The target, a CopG-family ribbon-helix-helix protein from Thermomonas: MTDLVLRDIAPDLAERIRKLAELQGRSVHDVMAEVLDAGVFACEIKLRKQLDLEEEAALKQAIAALEQVPDDTGFGLIGRI

The starting antibody Fv: VH: QVQLVQSGAEVKKPGSSVKVSCKASGGTSILQLFSWVRQAPGQGLEWMGWILRVFGLINYAQKFQGRVIITADESSNTAYMELNSLKSEDTAVYYCAKGPVNGSGVSDSYSHLALAIWGQGTMVTVSS VL: DIVLTQTPLSLPVSLGDQASISCRSSQSLLDFFGYNELHWYLQKPGQSPKLLIYKISNRLSGVPDRFSGSGSGTDFTLKISRVEAEDLGVYFCSQANRTFTLTFGAGTKLELK

Predicted structure:
């Protein structure tokens, strides 16, 4: 268990959290932990997908650049494209 | 404490579809990620996909992309897996599974995809 | 897709033996966020799989300490220091790295000689 402190929560948000806990018959702590865990997971998925797209784009650019390098055999100087 | 209860066994003809349900009980979470895993007779485990309904996030295994539809009903804590265009090789036990329920006081050291809680399985038989 | 290769596929033992099961991945499982999503499951006959070890080496609550997991990169091992009858069944490794997709090894059947 690790404590994480968030100060200056907007009063409207704090009230909405407390109301959710009341309506669900759960503690504020448990409601917040559940929402944070799910939200962090969703953020991780979206960030990983974005990084994978960037890696794929960079790889495609590197392969394209390599394909423009002439063959060292001399008689095959026309690119292999 | 949390239990996953699946719908009953089904016998289907090739070319038809099946929809298996998985209801979570004994927990209070509305933020549930459900995974679907199948196992053909005498074979290993094969992940099909997962859904995290509240964020509109769905992920399918590439093998099943275009044939599987995973949905969830937020009001009933029930996830569904529909597999279309059934073939004999789709004969398997279909499991729903999930990671631990957060907010129970259990450490967050688990991942959502370390499948700690499994349904009882649903046998789907595809035969002519 | 990441491929997990388990060896051996069948592991005959006597009760009390030490058992060792290998899982090798086609790619490193350490991802950008530092996740080590290599897990071990036991499936007993007629039962759903049960999680034993998560994130390489962490035992789920209630799993005996005779089970241990280790490994890094592409090579991972599950060891049972003293096999008991309740340990018999099929062991699967799984991964969930990078793309938040799961793959499983083909399984290792731990059975009596």
């Amino acid at each position: 268990m690790t404590d994480l402190v968030l100060r200056d929560i907007a009063p409207d948000l704090a009230e909405r959290i407390r109301k959710l806990a009341e309506l669900q018959g759960r503690s504020v702590h448990d409601v917040m932990a559940e929402v944070l865990d799910a939200g962090v997971f969703a953020c991780e998925i979206k960030l990983r997908k974005q990084l994978d797209l960037e890696e794929e784009a960079a790889l495609k650019q590197a392969i394209a650049a390599l394909e423009q390098v002439p063959d060292d055999t001399g008689f095959g100087l026309i690119g292999r494209i | 404490q949390v239990q996953l209860v699946q719908s009953g066994a089904e016998v289907k003809k090739p070319g038809s579809s099946v929809k298996v349900s998985c209801k979570a009980s004994g927990g209070t979470s509305i933020l549930q990620l459900f995974s679907w895993v199948r196992q053909a007779p005498g074979q290993g485990l094969e992940w099909m996909g997962w859904i995290l309904r509240v964020f509109g996030l769905i992920n399918y295994a590439q093998k099943f992309q275009g044939r599987v539809i995973i949905t969830a009903d937020e009001s009933s804590n029930t996830a569904y897996m529909e597999l279309n265009s059934l073939k004999s090789e789709d004969t398997a036990v279909y499991y729903c599974a999930k990671g631990p329920v957060n907010g129970s006081g259990v450490s967050d050291s688990y991942s959502h995809l370390a499948l700690a809680i499994w349904g009882q399985g649903t046998m789907v038989t595809v035969s002519s | 897709d990441i491929v997990l290769t388990q060896t051996p596929l069948s592991l005959p033992v006597s009760l009390g033996d030490q058992a060792s099961i290998s899982c090798r991945s086609s790619q490193s499982l350490l991802d950008f966020f530092g996740y080590n999503e290599l897990h071990w499951y036991l499936q007993k006959p007629g039962q759903s799989p049960k999680l034993l070890i998560y994130k390489i080496s962490n035992r789920l609550s209630g799993v005996p300490d005779r089970f241990s997991g280790s490994g890094s990169g592409t090579d991972f091992t599950l060891k049972i220091s003293r096999v008991e009858a309740e340990d018999l069944g099929v062991y699967f490794c799984s991964q969930a790295n990078r793309t938040f997709t799961l793959t499983f090894g083909a399984g290792t059947k731990l059975e009596l000689k």

The site is mostly helical. Heavy-chain loops cover a nonpolar strip formed by Val35, Ala38, Gly39, Phe41, Ala42 and Ile45, with Glu34, Asp37 and the loop residue Arg26 nearby. Light-chain loops continue along the helix to Glu44, Leu47, Arg48 and Leu51. Antibody residues carry H: or L: and are numbered sequentially along each chain, while target residues have no prefix.

All structures and binding effects here are computed, and none has been checked by experiment. Each design is compared with the parent sequence, meaning the best one so far.

How does H:Asp108Ser/L:Phe32Tyr/L:Tyr35Ser bind compared with the parent sequence?

Prediction: About equally well. The new hydroxyl of L:Tyr32 adds a hydrogen bond to Arg48, but the short L:Ser35 loses the tyrosine's bond and packing with Glu44. H:Ser108 only brushes Asp37. Gain and loss may cancel, and the parent stays.

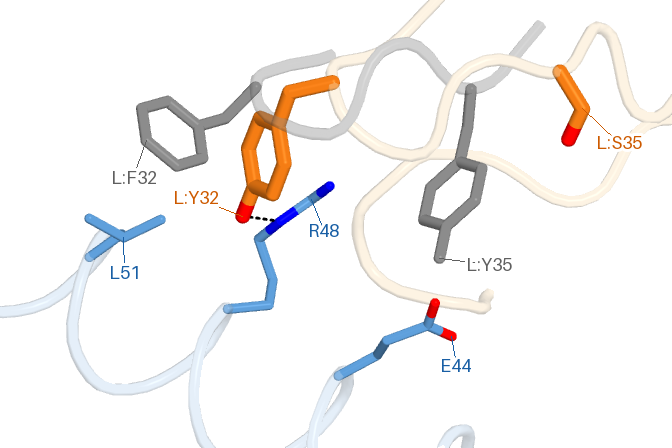
L:Phe32Tyr and L:Tyr35Ser near Glu44, Arg48 and Leu51, with old side chains gray, new ones orange and target residues blue. The close-ups each come from a single predicted structure, whose polar contacts are dashed; the text counts only contacts that most of the models share.

Does H:Ser29Met/H:Leu33Phe/H:Leu57Ile/H:Asn102Tyr compromise binding?

Prediction: No, binding is intact, though no better. H:Tyr102 reaches Ala33 and Glu34 and makes a backbone hydrogen bond with Arg26, whereas H:Met29 gives up the serine's bond to Glu34. H:Phe33 and H:Ile57 keep their predecessors' partners, Phe41 and Ala42. None is kept.

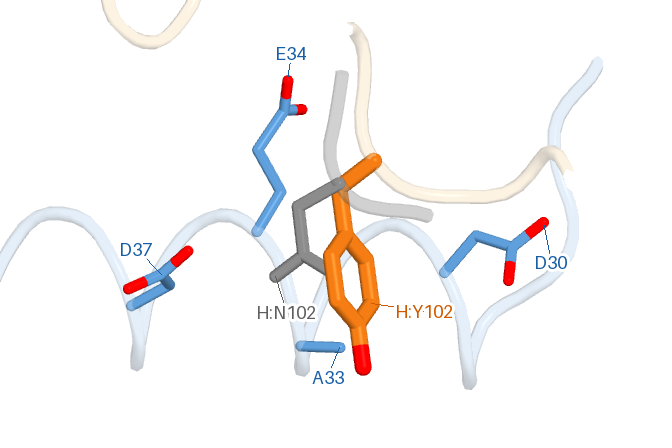
H:Asn102Tyr beside Asp30, Ala33, Glu34 and Asp37.

What does H:Ile30Leu/H:Leu31Ile/H:Tyr110Phe do to binding?

Prediction: It strengthens binding. H:Leu30 packs against Gln24, which isoleucine only grazed, and H:Ile31 still covers Val35 and Ala38. Both now form backbone hydrogen bonds with Glu34, while H:Ser29 loses its bond there. H:Phe110 just reaches Asp37. The altered branching may seat CDR-H1 better, though no substitution is tested alone. All three carry forward.

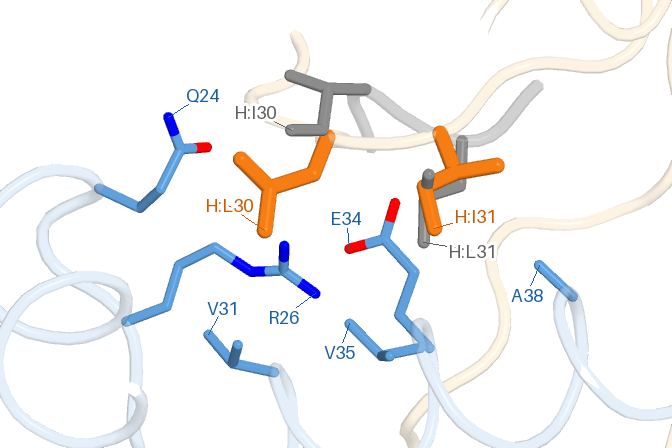
H:Leu31Ile and H:Ile30Leu among Gln24, Arg26, Val31, Glu34, Val35 and Ala38.

Can H:Ser29Phe out-bind the parent sequence?

Prediction: No, it ties. Serine now only skims Arg26 and Glu34, and the much larger ring adds just a light touch on Gln24. The position seems peripheral, and serine stays.

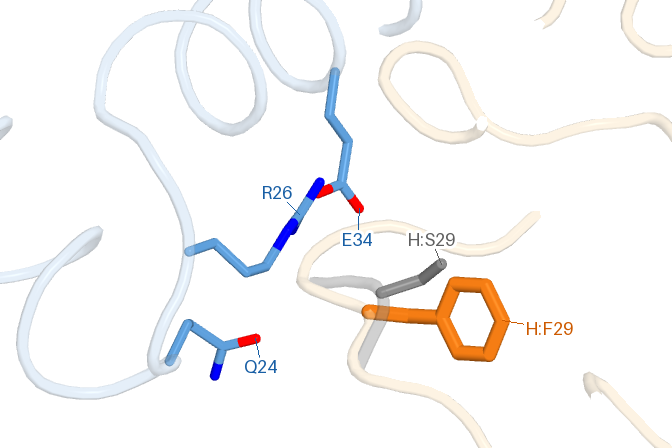
H:Ser29Phe near Gln24, Arg26 and Glu34.

Is H:Ser111Gly predicted to bring about stronger binding?

Prediction: Yes, it is. Serine had no steady contact and glycine hardly meets Phe41, so direct contact explains little. Glycine's small size and backbone freedom may let CDR-H3 settle closer. Elsewhere, H:Leu30 gains packing on Leu20. This design becomes the parent.

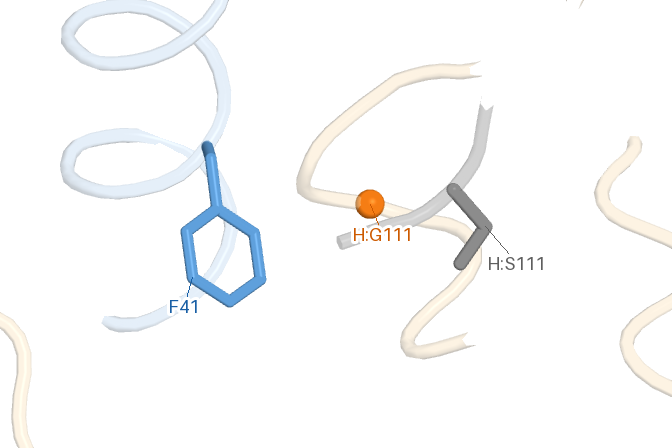
H:Ser111Gly beside Phe41, with the old binder laid onto the new pose.

How does H:Ile31Arg/H:Phe110Gln compare with the parent sequence?

Prediction: It binds far more weakly and is dropped. In the parent, H:Ile31 covers Val35 and Ala38, and H:Phe110 now lies against Asp37, Ala38 and Phe41, with a backbone hydrogen bond to Asp37. The variant cannot be placed reliably, so its contacts are unknown. Charged and polar groups probably suit this greasy surface poorly, but either substitution could be responsible.

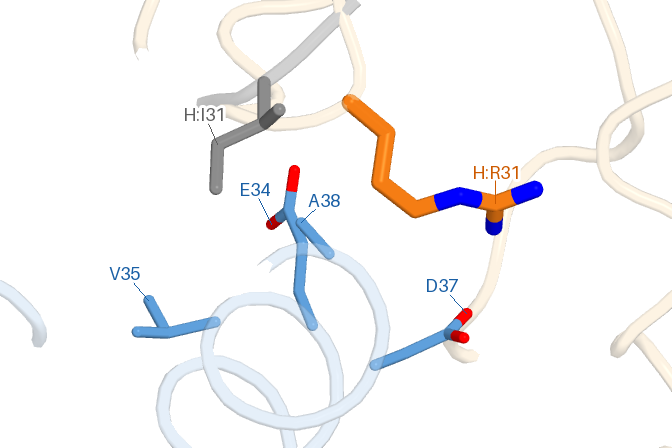
H:Ile31Arg near Glu34, Val35, Asp37 and Ala38, with the variant laid onto the earlier design's pose.

Does H:Asn102Tyr on its own compromise binding?

Prediction: No, binding holds level. Asparagine had no lasting contact, whereas tyrosine packs along Ala33, Glu34 and Asp37 and hydrogen-bonds to Asp37. H:Ser109 also bonds to Asp37 and H:His112 reaches Ala38, but H:Leu30 leaves Leu20. More contact need not raise the predicted affinity, and the parent stays.

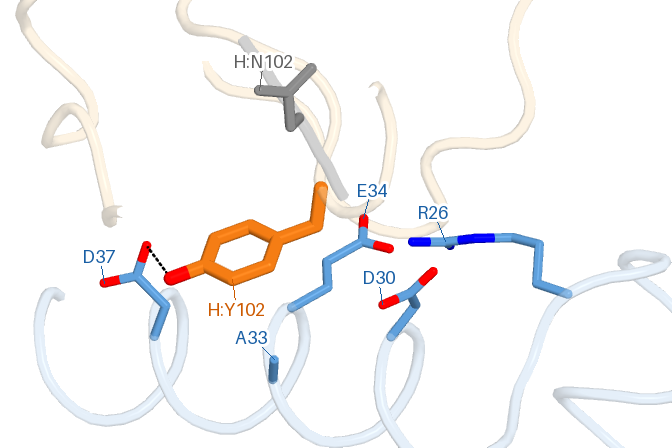
H:Asn102Tyr near Arg26, Asp30, Ala33, Glu34 and Asp37, with the old binder laid onto the new pose.

What does L:Phe32Leu do to binding?

Prediction: Nothing notable. The ring has no steady contact in this parent, and leucine only grazes Leu51, so little appears to be at stake. H:Asn102 picks up packing on Glu34. Phenylalanine stays.

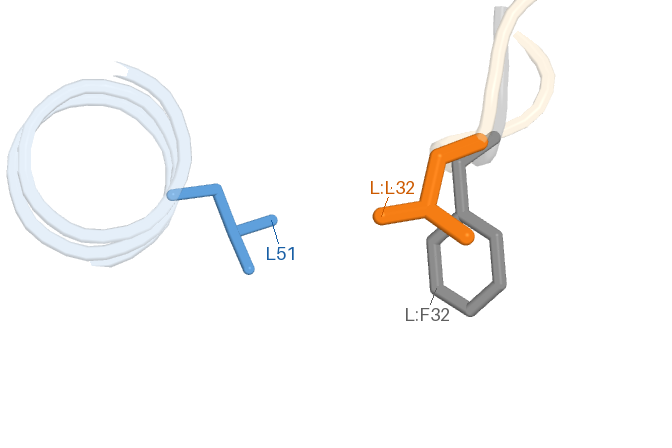
L:Phe32Leu beside Leu51.

Can H:Leu57Arg/H:Leu113Gly/L:Asp31Asn/L:Phe33Met out-bind the parent sequence?

Prediction: No, it falls far short and is dropped. In the parent, H:Leu57 rests on Ala42, H:Leu113 on Phe41 and L:Phe33 on Leu47 and Arg48, while L:Asp31 forms a salt bridge with Arg48. No dependable pose emerges for the variant. Lost nonpolar packing, a lost charge pair and an arginine facing Ala42 are all plausible causes that cannot be separated.

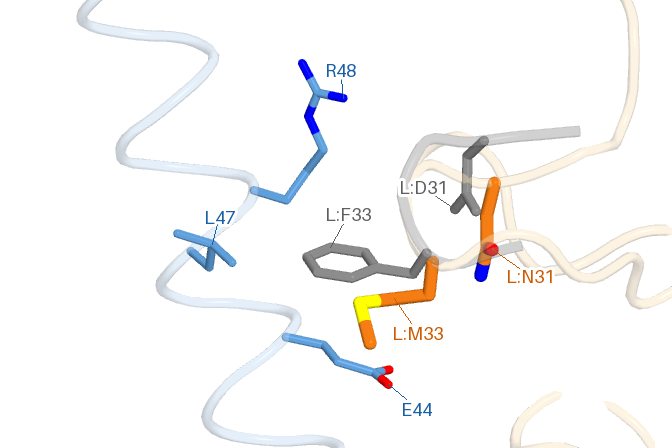
L:Phe33Met and L:Asp31Asn near Glu44, Leu47 and Arg48.

Is H:Gln32Tyr/L:Thr101Arg expected to bring about stronger binding?

Prediction: No, it matches the parent, which stays. Neither position holds a contact before or after, which probably explains why larger side chains are tolerated. Elsewhere, L:Phe32 gains Leu51 and H:Leu30 loses Leu20.

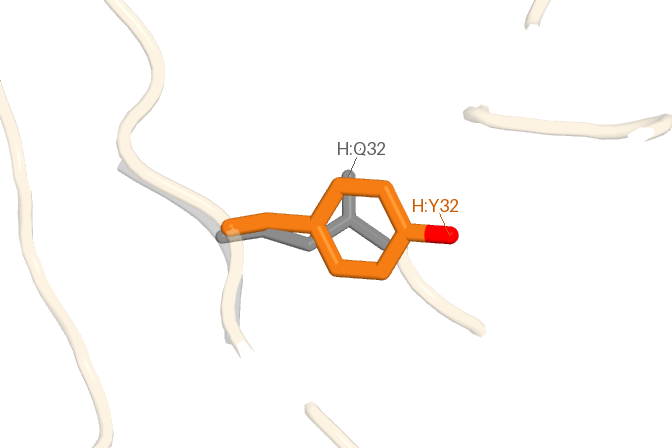
H:Gln32Tyr, with no target residue close enough to be drawn.

How does H:Asp108Ser alone compare with the parent sequence?

Prediction: It binds much the same and is not kept. Removing an acid near Asp37 could ease repulsion, but both side chains make only glancing contact, apparently too little to matter. H:Asn102 gains Glu34 and L:Phe32 gains Leu51, while H:Leu30 loses Leu20.

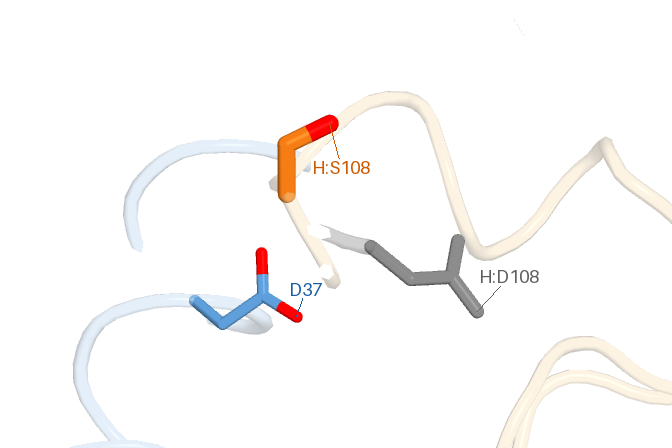
H:Asp108Ser beside Asp37, with the old binder laid onto the new pose.

Does H:Leu57Trp/H:Ser104Pro/L:Tyr35Thr compromise binding?

Prediction: Yes, it does, and the design is dropped. With no trustworthy pose, the cause is uncertain. Tryptophan may be too bulky where leucine meets Ala42, and proline may constrain CDR-H3, although H:Ser104 had no steady contact. Threonine is probably too short to replace tyrosine's bond to Glu44, but the earlier design containing L:Ser35 lost that bond and still tied.

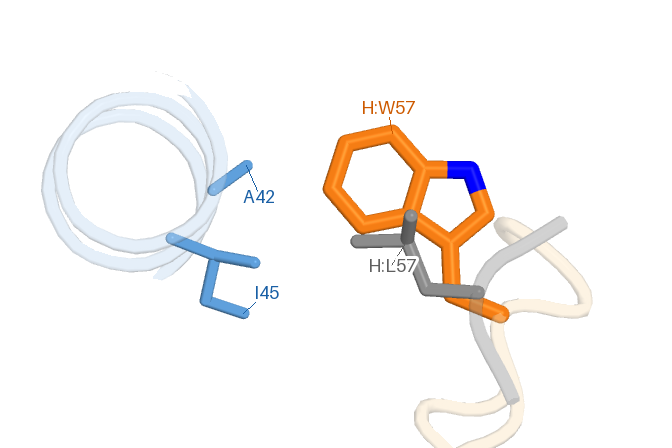
H:Leu57Trp near Ala42 and Ile45.

What does H:Arg53Thr/H:Asn102Tyr/L:Arg98Glu/L:Thr99Tyr do to binding?

Prediction: It strengthens binding, and all four carry forward. L:Arg98 paired with Asp52 and Glu55, whereas L:Glu98 forms a salt bridge with Arg48. L:Tyr99 packs against Arg48 and hydrogen-bonds to it, where threonine only brushed Asp52. L:Phe32 also gains Leu51.

H:Tyr102 again lies along Ala33, Glu34 and Asp37, and heavy-chain position 53 has no steady contact either way. Since H:Asn102Tyr alone tied, the acid and ring around Arg48 are a likely source of the gain, though they are not tested separately.

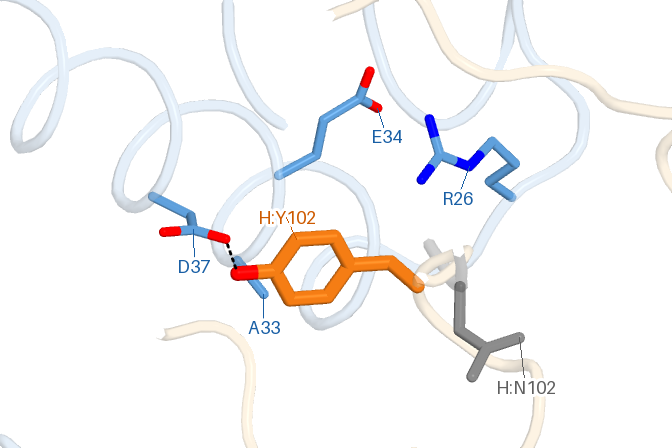
H:Asn102Tyr near Arg26, Ala33, Glu34 and Asp37.

Can H:Thr28Trp/H:Leu30Lys/H:Leu52Glu/H:Phe55Tyr out-bind the parent sequence?

Prediction: No, it falls short and is dropped. H:Trp28 loses threonine's contact with Arg26. H:Lys30 trades packing on Leu20 and Gln24 for a salt bridge with Glu34, but sits near the like-charged Arg26. H:Glu52 puts an acid against Phe41, which leucine only grazed. H:Tyr55 keeps the ring's packing and bonds to the Val35 backbone.

The pose shifts, and H:Ile31 loses Glu34, Val35 and Ala38. New contacts from H:Gln32 to Glu34, and from H:Val54 and H:Tyr102 to Ala38, apparently do not compensate.

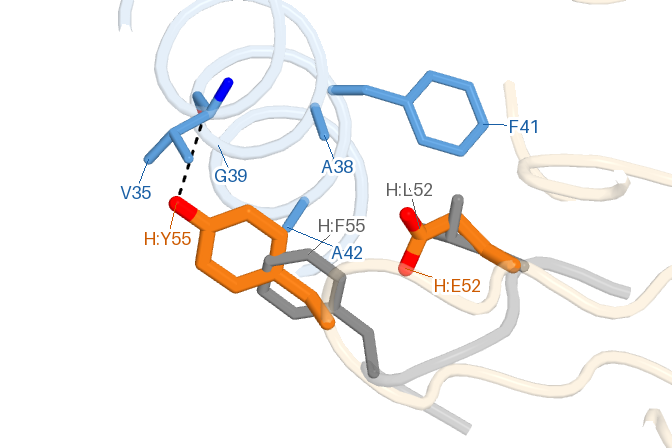
H:Phe55Tyr and H:Leu52Glu near Val35, Ala38, Gly39, Phe41 and Ala42.

Is H:Tyr102Asp/H:Ser109Tyr/H:His112Asn predicted to bring about stronger binding?

Prediction: No, it matches the parent, which stays. All three positions lose their hydrogen bonds to Asp37. The packing of H:Tyr102 along the helix and H:His112 on Phe41 also goes, as does that of L:Phe100 on Arg48. The contacts do not explain the tie, though it suggests that these bonds to Asp37 contribute little.

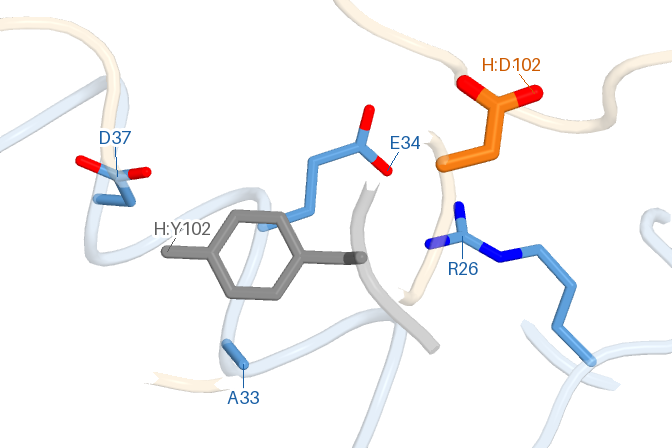
H:Tyr102Asp near Arg26, Ala33, Glu34 and Asp37.

How does H:Ser109Met compare with the parent sequence?

Prediction: It binds about as well and is not kept. Methionine loses serine's hydrogen bond to Asp37 and finds no steady partner. That bond seems dispensable, perhaps because water can satisfy the acid instead.

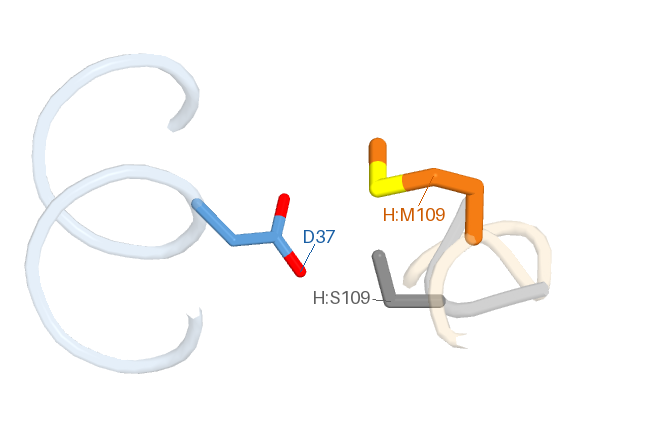
H:Ser109Met beside Asp37.

Does H:Leu57Ile/L:Glu37Asp compromise binding?

Prediction: No, it strengthens it, and both are kept. Isoleucine covers Ala42 and Ile45 just as leucine did, neither acid at light-chain position 37 holds a target contact, and L:Phe100 loses Arg48. The contacts do not account for the gain. H:Leu57Ile also appeared in an earlier tie, so it cannot be credited alone.

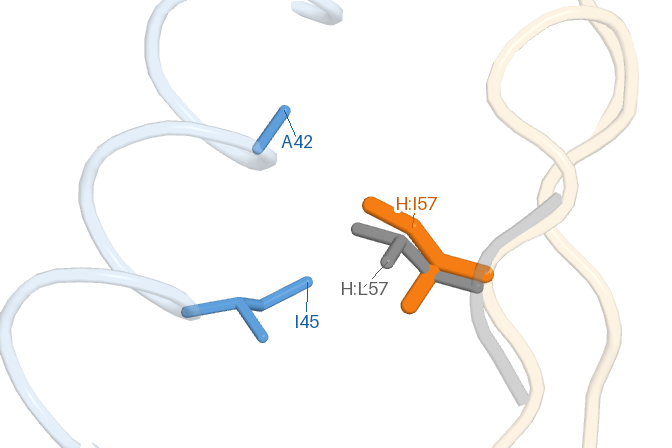
H:Leu57Ile beside Ala42 and Ile45.

This design is the best overall, predicted to bind far better than the start, with moderate confidence in its modelled interface: VH: QVQLVQSGAEVKKPGSSVKVSCKASGGTSLIQLFSWVRQAPGQGLEWMGWILTVFGIINYAQKFQGRVIITADESSNTAYMELNSLKSEDTAVYYCAKGPVYGSGVSDSFGHLALAIWGQGTMVTVSS VL: DIVLTQTPLSLPVSLGDQASISCRSSQSLLDFFGYNDLHWYLQKPGQSPKLLIYKISNRLSGVPDRFSGSGSGTDFTLKISRVEAEDLGVYFCSQANEYFTLTFGAGTKLELK

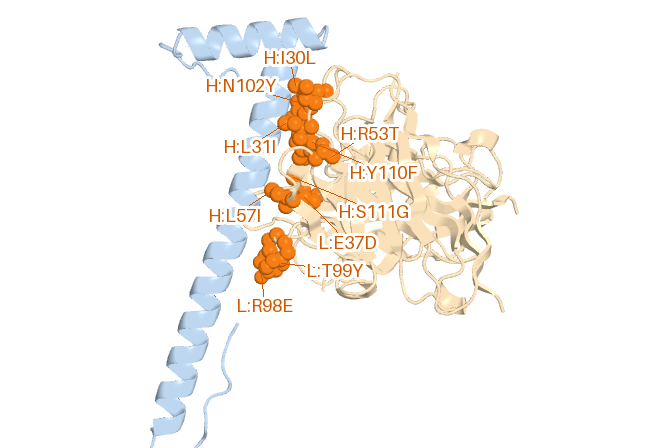
The final complex, with the target pale blue, the binder pale orange and side chains that differ from the start as orange spheres.

The predictions favor nonpolar cover along the strip from Val35 to Ile45. H:Ile31 and H:Ile57 supply branched side chains, H:Phe55 lies over Ala38, Gly39 and Ala42, and H:Leu33, H:Trp50, H:Leu52, H:Phe110 and L:Phe100 surround Phe41. At one end, H:Leu30 packs on Leu20 and Gln24 and, with H:Ile31, makes backbone hydrogen bonds to Glu34. Glycine is preferred to serine at H:111, the only gain traced to a single substitution.

At the other end, the predictions favor aromatic and acidic residues around Arg48, namely L:Phe33, L:Tyr99 and L:Glu98, although the final model shows the glutamate packing there without its earlier salt bridge. Changes at H:29, H:108, H:109 and L:32, and extra hydrogen bonds to Asp37, make little predicted difference. The combinations to avoid are those that put charge at H:30, H:31, H:52 or H:57, great bulk at H:57, or strip nonpolar side chains from H:110 and H:113, bearing in mind that each of these changes was tested only alongside others.